The target is the glycine cleavage system H protein from Taeniidae.

Target sequence: MVLLGIMSRLRWIRQVPSLVSPKTLSVIGTRPMSSLKYTKTHEWIRPEDGTYTIGLSKFATDSIGDVVYVDLPDPGTKLKRGESFGNAESSKATSELFAPISGTVEEINEAVRDKPSLLNKSPENDGWLLKMKPDSSTTSDDLMTGEEYREFLRRDER

Starting binder: MIEEIERLLARIEALLDRIDARPGGEGRKEARRALFEVLKERFRRAKAAGDYVELRRLKRLTEKFVRKLEKALQ

Here is the predicted structure of the unmutated complex.
């Protein structure tokens, strides 16, 4: 748990006896830190201010091998959850990319398009693929946490 | 299907030549050329092996690539 912004609010509360416990204020006053959520097809999402950033997991990029090309949609493209939005190409195979959520493509990572090896080098950071503005009722609650994803991978390594 | 993929690959090469004659975007040009070489080699192998599943995939990929390259010239 990360306590963003709670320090200043706790200073106020500590000067007056509180009817609300510090633990409750900690939880209420803090949004969870952004963390990756994963699909069974190895895409990740990261919530950001009003958008979601999407990429491929390190496991996926290691499995694909050296990526030579990434096919991405144009900004403004509407995607439904589970819809293919593009491909990552290596000398060995094509890996289809699937939308983790429904929404509209807001931005693509031009750096990955220009230098596909960035996807191999930094798949879960600088090698992000696109940013989406989610549809109004979209949620990521049914996607895997990092812990659940690592367990999923352990079962599938066979 | 083989002749069709051959025509698509020839079209891709012609489109790349036109795009590469423009200044700028050298990273994207390099990536497109790398994909073209990969598609040619996969096609050569799929053709030699009689791999119809791979040939169907390559047809779809080359068709999509042609459309993307034509759009880039617009």
């Amino acid at each position: 748990m990360v306590l963003l912004g709670i320090m200043s609010r706790l200073r106020w509360i500590r000067q007056v006896p509180s009817l609300v416990s510090p633990k409750t204020l900690s939880v209420i006053g803090t949004r969870p830190m952004s963390s990756l959520k994963y699909t069974k097809t190895h895409e990740w999402i990261r919530p950001e201010d009003g958008t979601y950033t999407i990429g491929l997991s390190k496991f996926a990029t290691d499995s694909i091998g050296d990526v030579v090309y990434v096919d991405l949609p144009d900004p403004g493209t509407k995607l439904k959850r589970g819809e293919s939005f593009g491909n990552a190409e290596s000398s060995k195979a094509t890996s289809e990319l699937f939308a983790p959520i429904s929404g509209t493509v807001e931005e693509i990572n031009e750096a990955v398009r220009d230098k596909p090896s960035l996807l191999n080098k930094s798949p879960e950071n600088d090698g992000w693929l696109l940013k989406m503005k989610p549809d109004s009722s979209t949620t990521s609650d049914d996607l895997m946490t990092g812990e659940e994803y690592r367990e999923f991978l352990r079962r599938d390594e066979r | 299907m083989i002749e069709e993929i051959e025509r698509l690959l020839a079209r891709i090469e012609a489109l790349l030549d036109r795009i590469d004659a423009r200044p700028g975007g050298e990273g994207r040009k390099e990536a497109r050329r790398a994909l073209f070489e990969v598609l040619k080699e996969r096609f050569r192998r799929a053709k030699a092996a009689g791999d119809y599943v791979e040939l169907r995939r390559l047809k779809r990929l080359t068709e999509k690539f042609v459309r993307k390259l034509e759009k880039a010239l617009q």

Every structure and binding effect described here is inferred by computation, and none has been observed experimentally.

## Round 1: K64T/K68F

Following K64T/K68F, the complex is predicted to be far less stable. In the starting design, both lysines reach from binder helix 3 to form salt bridges with target D71, and K68 also hydrogen-bonds to the backbone of target L72. Threonine and phenylalanine leave that carboxylate without its positive partners, a likely reason the variant cannot be placed reliably. We keep the starting design.

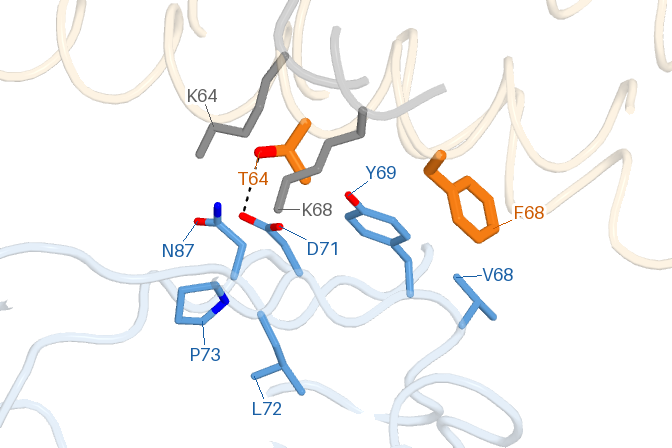
K64T/K68F near target Y69, D71, L72 and N87, with old side chains in gray, new ones in orange and target residues in blue. In every panel, a dashed line is a polar contact in that particular model; the description keeps to bonds found in a majority of the models.

## Round 2: R28Y/A31G

The R28Y/A31G binder is a much weaker predicted hit than the starting design. On binder helix 2, R28 pairs with target E110 and D114 and lies against R113 despite their like charges, while A31 rests on target P116. Tyrosine gives up the charge, and glycine removes a methyl group and may loosen the helix. Either could explain the uncertain pose, and both are dropped.

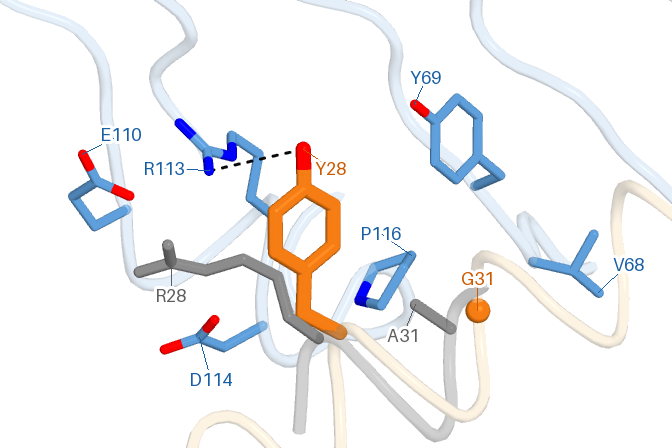
R28Y/A31G beside target E110, R113, D114 and P116.

## Round 3: R32L/K68I

In the R32L/K68I variant, the modelled interaction is greatly weakened. Binder R32, on helix 2, only grazes target Y69, so I suspect K68I more: isoleucine can neither pair with target D71 nor donate a side-chain hydrogen bond to L72. With two changes and no trustworthy pose, that remains an inference. Neither is kept.

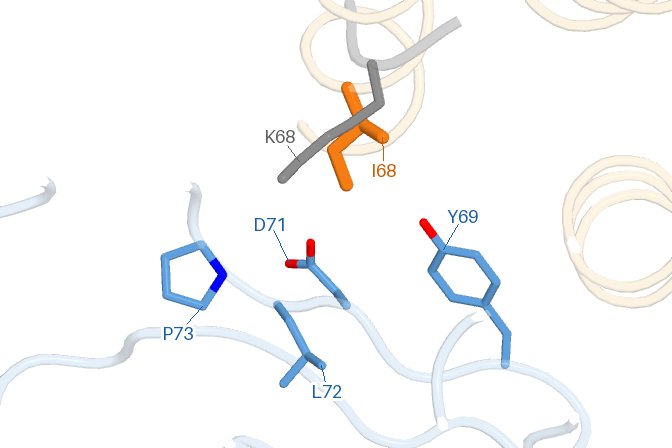
K68I with target Y69, D71, L72 and P73.

## Round 4: D17E/E30K

D17E/E30K leaves the predicted stability about where it was. These binder positions, on helices 1 and 2, make no lasting target contact before or after, which probably explains why even a charge reversal is tolerated. The salt bridge from binder R28 to target D114 disappears at no evident cost. The starting design stays.

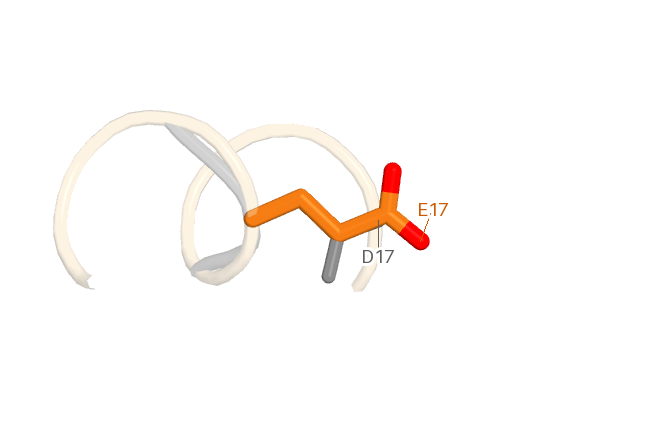
D17E, with the old binder laid onto the new pose and no target residue close enough to draw.

## Round 5: R28M/K64F

The computed verdict on R28M/K64F is sharply reduced binding. Methionine and phenylalanine offer greasy surface where binder R28 meets target E110 and D114 and binder K64 meets target D71. Stripping charge from both acidic sites plausibly explains why no convincing pose emerges, though we cannot divide the blame. The pair is discarded.

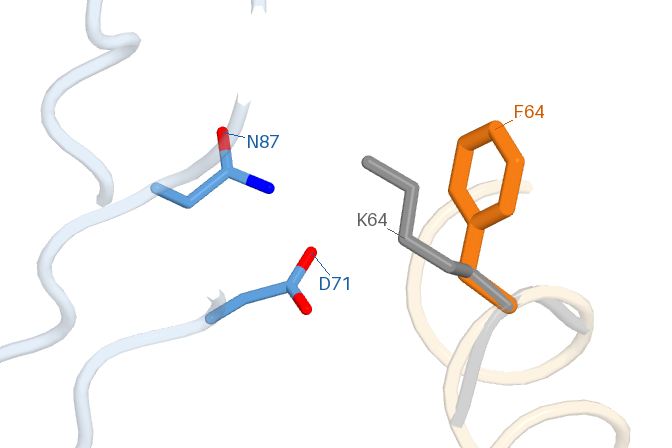
K64F near target D71 and N87, with the variant laid onto the earlier design's pose.

## Round 6: T62A/K68R

T62A/K68R yields a binder expected to grip about as firmly as the starting design. Position 62, on helix 3, has no steady target contact as either residue. Arginine at 68 reproduces lysine's salt bridge to target D71 and hydrogen bond to the L72 backbone, suggesting that either positive side chain serves. Binder L61 gains packing on target E89 while R28 loses it on target D114. This variant is not carried forward.

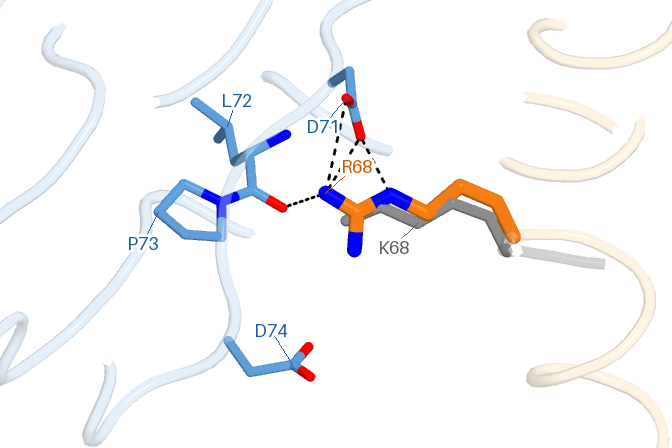
K68R with target D71, L72, P73 and D74.

## Round 7: R42K/K71H

Following R42K/K71H, the modelled complex is less stable. Lysine at 42, on binder helix 2, keeps the salt bridge to target E89 but trades a hydrogen bond to T94 for bonds to the S90 and A93 backbone. On helix 3, the shorter, mostly neutral histidine loses K71's salt bridge to target D74. Binder R57 picks up target E89, apparently without making up for these losses. We stay with the starting design.

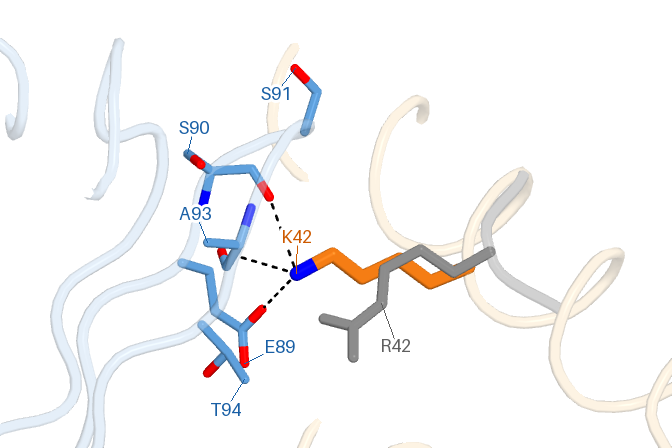
R42K among target E89, S90, S91, A93 and T94.

## Round 8: R42W/F65L

With R42W/F65L, the binder is predicted to be a far weaker hit than the starting design. Tryptophan puts a bulky, neutral ring where arginine engages target E89 and T94. Leucine, on helix 3, replaces the aromatic ring that lies against target Y69. Either loss could matter, and the pose is too uncertain to tell us more. Neither change is retained.

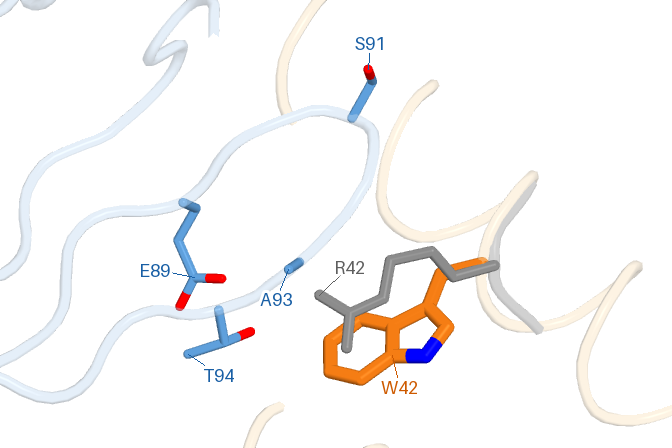
R42W near target E89, S91, A93 and T94, with the variant laid onto the earlier design's pose.

## Round 9: K64L/K71N

In the K64L/K71N variant, the predicted interaction is severely weakened, with no dependable placement of the binder. The original lysines pair with target D71 and D74, and neither replacement is charged. Threonine, phenylalanine and leucine at binder position 64 have now all accompanied large losses. That points to a need for positive charge, although each came with a second change. The starting design stands.

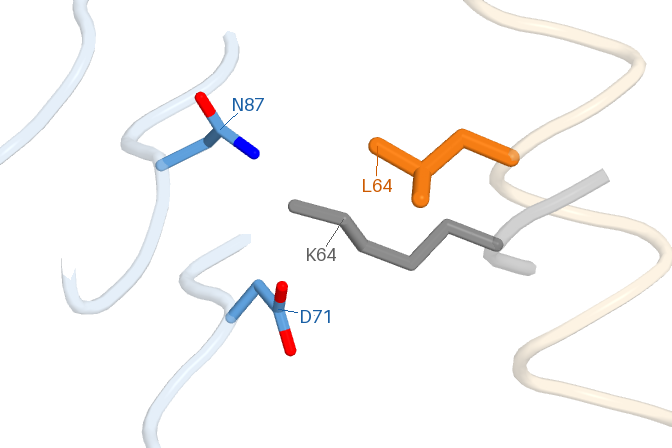
K64L beside target D71 and N87.

## Round 10: A31S/K68R

A31S/K68R stabilizes the computed complex. Serine is small enough to preserve alanine's packing on target P116, and its hydroxyl adds a hydrogen bond to the backbone of target V68. Binder R68 maintains the bonds to target D71 and L72 and also packs against D71. Binder R28 lets go of target D114 and leans on Y69.

Since K68R brought no gain alongside T62A, serine is the likelier contributor, but it is never tested alone. Both changes go into the best design so far.

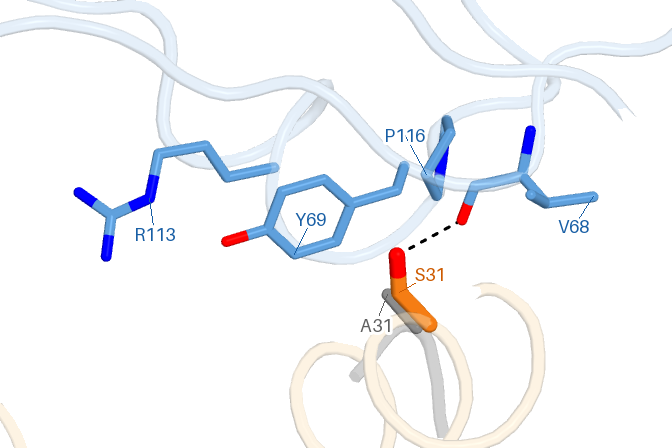
A31S with target V68, Y69, R113 and P116.

## Round 11: R57K

For R57K, the predicted verdict is essentially unchanged binding. Neither side chain holds a steady target contact from this helix 3 position, and the charge is conserved, so little effect would be expected. We continue with A31S/K68R.

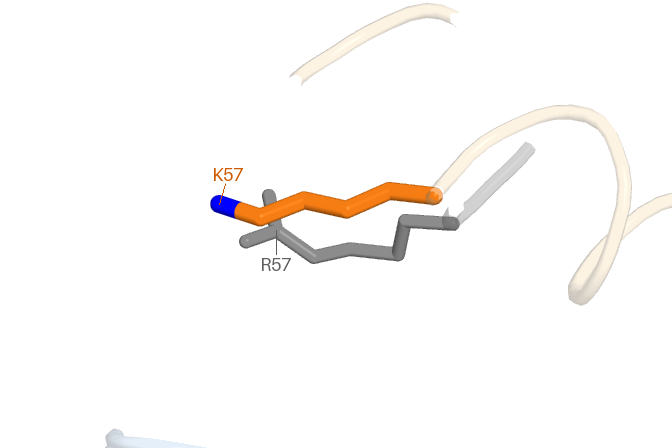
R57K, with no target residue near enough to be shown.

## Round 12: A46W

A46W yields a binder predicted to grip more firmly than the best design so far. Yet neither alanine nor tryptophan at this helix 2 position makes a persistent target contact. The differences lie elsewhere: binder R28 leaves target Y69 and regains salt bridges to E110 and D114, while binder R42 adds a hydrogen bond to the target S90 backbone. The large ring may subtly alter how the helix sits, but the contacts do not show how. A46W is carried forward.

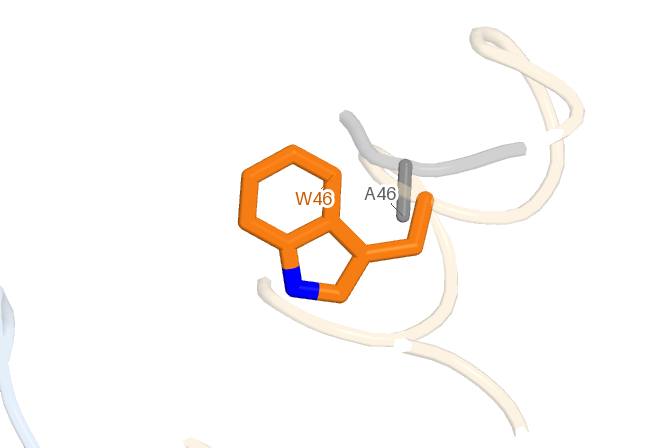
A46W, with no target residue within drawing range.

## Round 13: S31D/L35T

Following S31D/L35T, the predicted complex is much less stable than with the best design so far, and its arrangement becomes uncertain. Aspartate cannot stand in for serine as a hydrogen-bond donor to the target V68 backbone, and it brings negative charge near target D114. A turn along helix 2, threonine shortens the side chain covering target Y69 and E89 and is less suited to a helix. Both could contribute, and both are dropped.

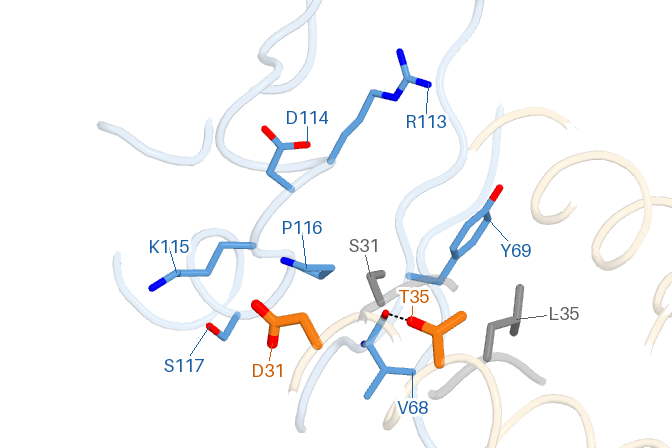
S31D/L35T near target V68, Y69, D114 and P116.

## Round 14: L35R

The L35R binder is a weaker predicted hit than the best design so far. Arginine still packs on target Y69 and E89 and even adds a salt bridge to E89, but binder L61 loses its packing on that glutamate. My reading is that this spot prefers a nonpolar side chain. E89 already pairs with binder R42, so another charge may not repay the cost of shedding its water. Leucine stays.

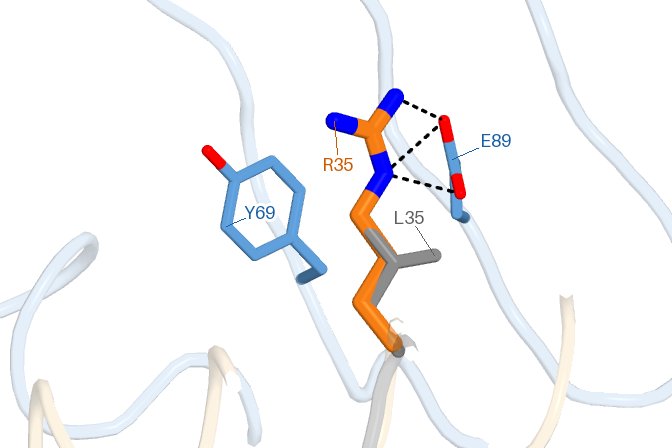
L35R against target Y69 and E89.

## Round 15: K47R

In the K47R variant, the modelled interaction is about as strong as in the best design so far. This helix 2 position has no sustained target contact with either residue. Binder R28 again loses its salt bridge to target D114 without a clear penalty, suggesting that this pairing is dispensable. The change is not kept.

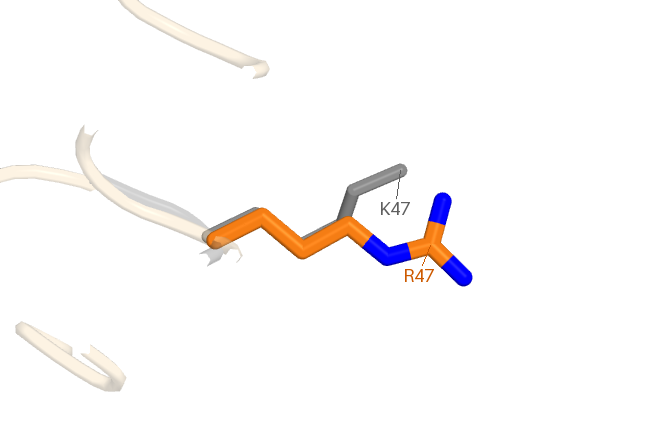
K47R, with no target residue close enough to appear.

## Round 16: G27P/L35M

G27P/L35M is computed to stabilize the complex relative to the best design so far. In the binder loop before helix 2, glycine only brushes target D114, whereas proline packs against it and may stiffen the loop. Methionine preserves leucine's contacts with target Y69 and E89 using a flexible, uncharged chain. Binder R28 exchanges its salt bridges to target E110 and D114 for a hydrogen bond to the V70 backbone. We cannot credit either change alone, and both are kept.

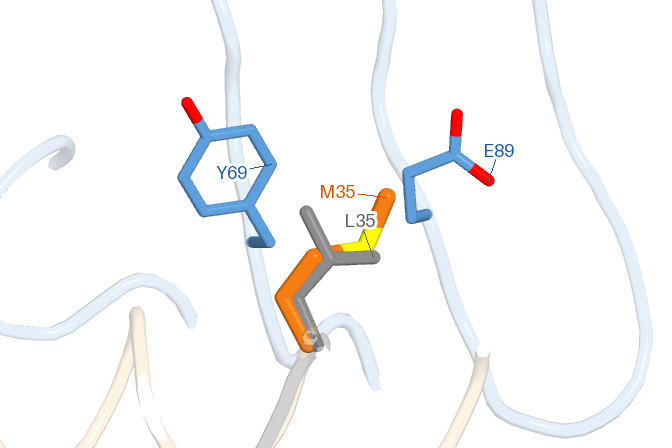
L35M against target Y69 and E89.

## What the target wants

The best design overall carries G27P/A31S/L35M/A46W/K68R. It has a confidently modelled interface and is predicted to bind far better than the starting design.

Final binder: MIEEIERLLARIEALLDRIDARPGGEPRKESRRAMFEVLKERFRRWKAAGDYVELRRLKRLTEKFVRRLEKALQ

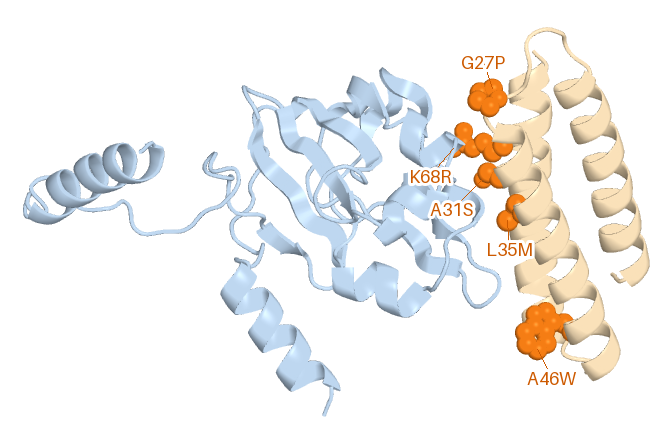
The whole final complex, with the target in pale blue, the binder in pale orange and side chains that differ from the start as orange spheres.

The predictions favor positive side chains along binder helix 3, facing the target's acidic strand residues. K64 pairs with target D71 and hydrogen-bonds to N87, arginine or lysine at 68 engages D71 and the L72 backbone, and K71 reaches D74. On helix 2, they favor keeping R42, which ties target E89 to T94 and the S90 and A93 backbone.

Between these charges, the models favor nonpolar packing: binder M35 and F65 on target Y69, M35 and L61 on E89, A34 on V68, and V38 on S91. Near the start of helix 2, they favor a small hydrogen-bond donor, S31, against target V68 and P116, with P27 resting on D114. R28 is worth retaining for its packing and its bond to the target V70 backbone, even though its salt bridges come and go. W46 is favored too, apparently indirectly.

The predictions argue against neutral replacements at binder positions 28, 42, 64, 68 and 71, and against glycine or aspartate at 31, though all this evidence comes from paired changes. They also disfavor arginine at 35, where an added salt bridge accompanies weaker predicted binding.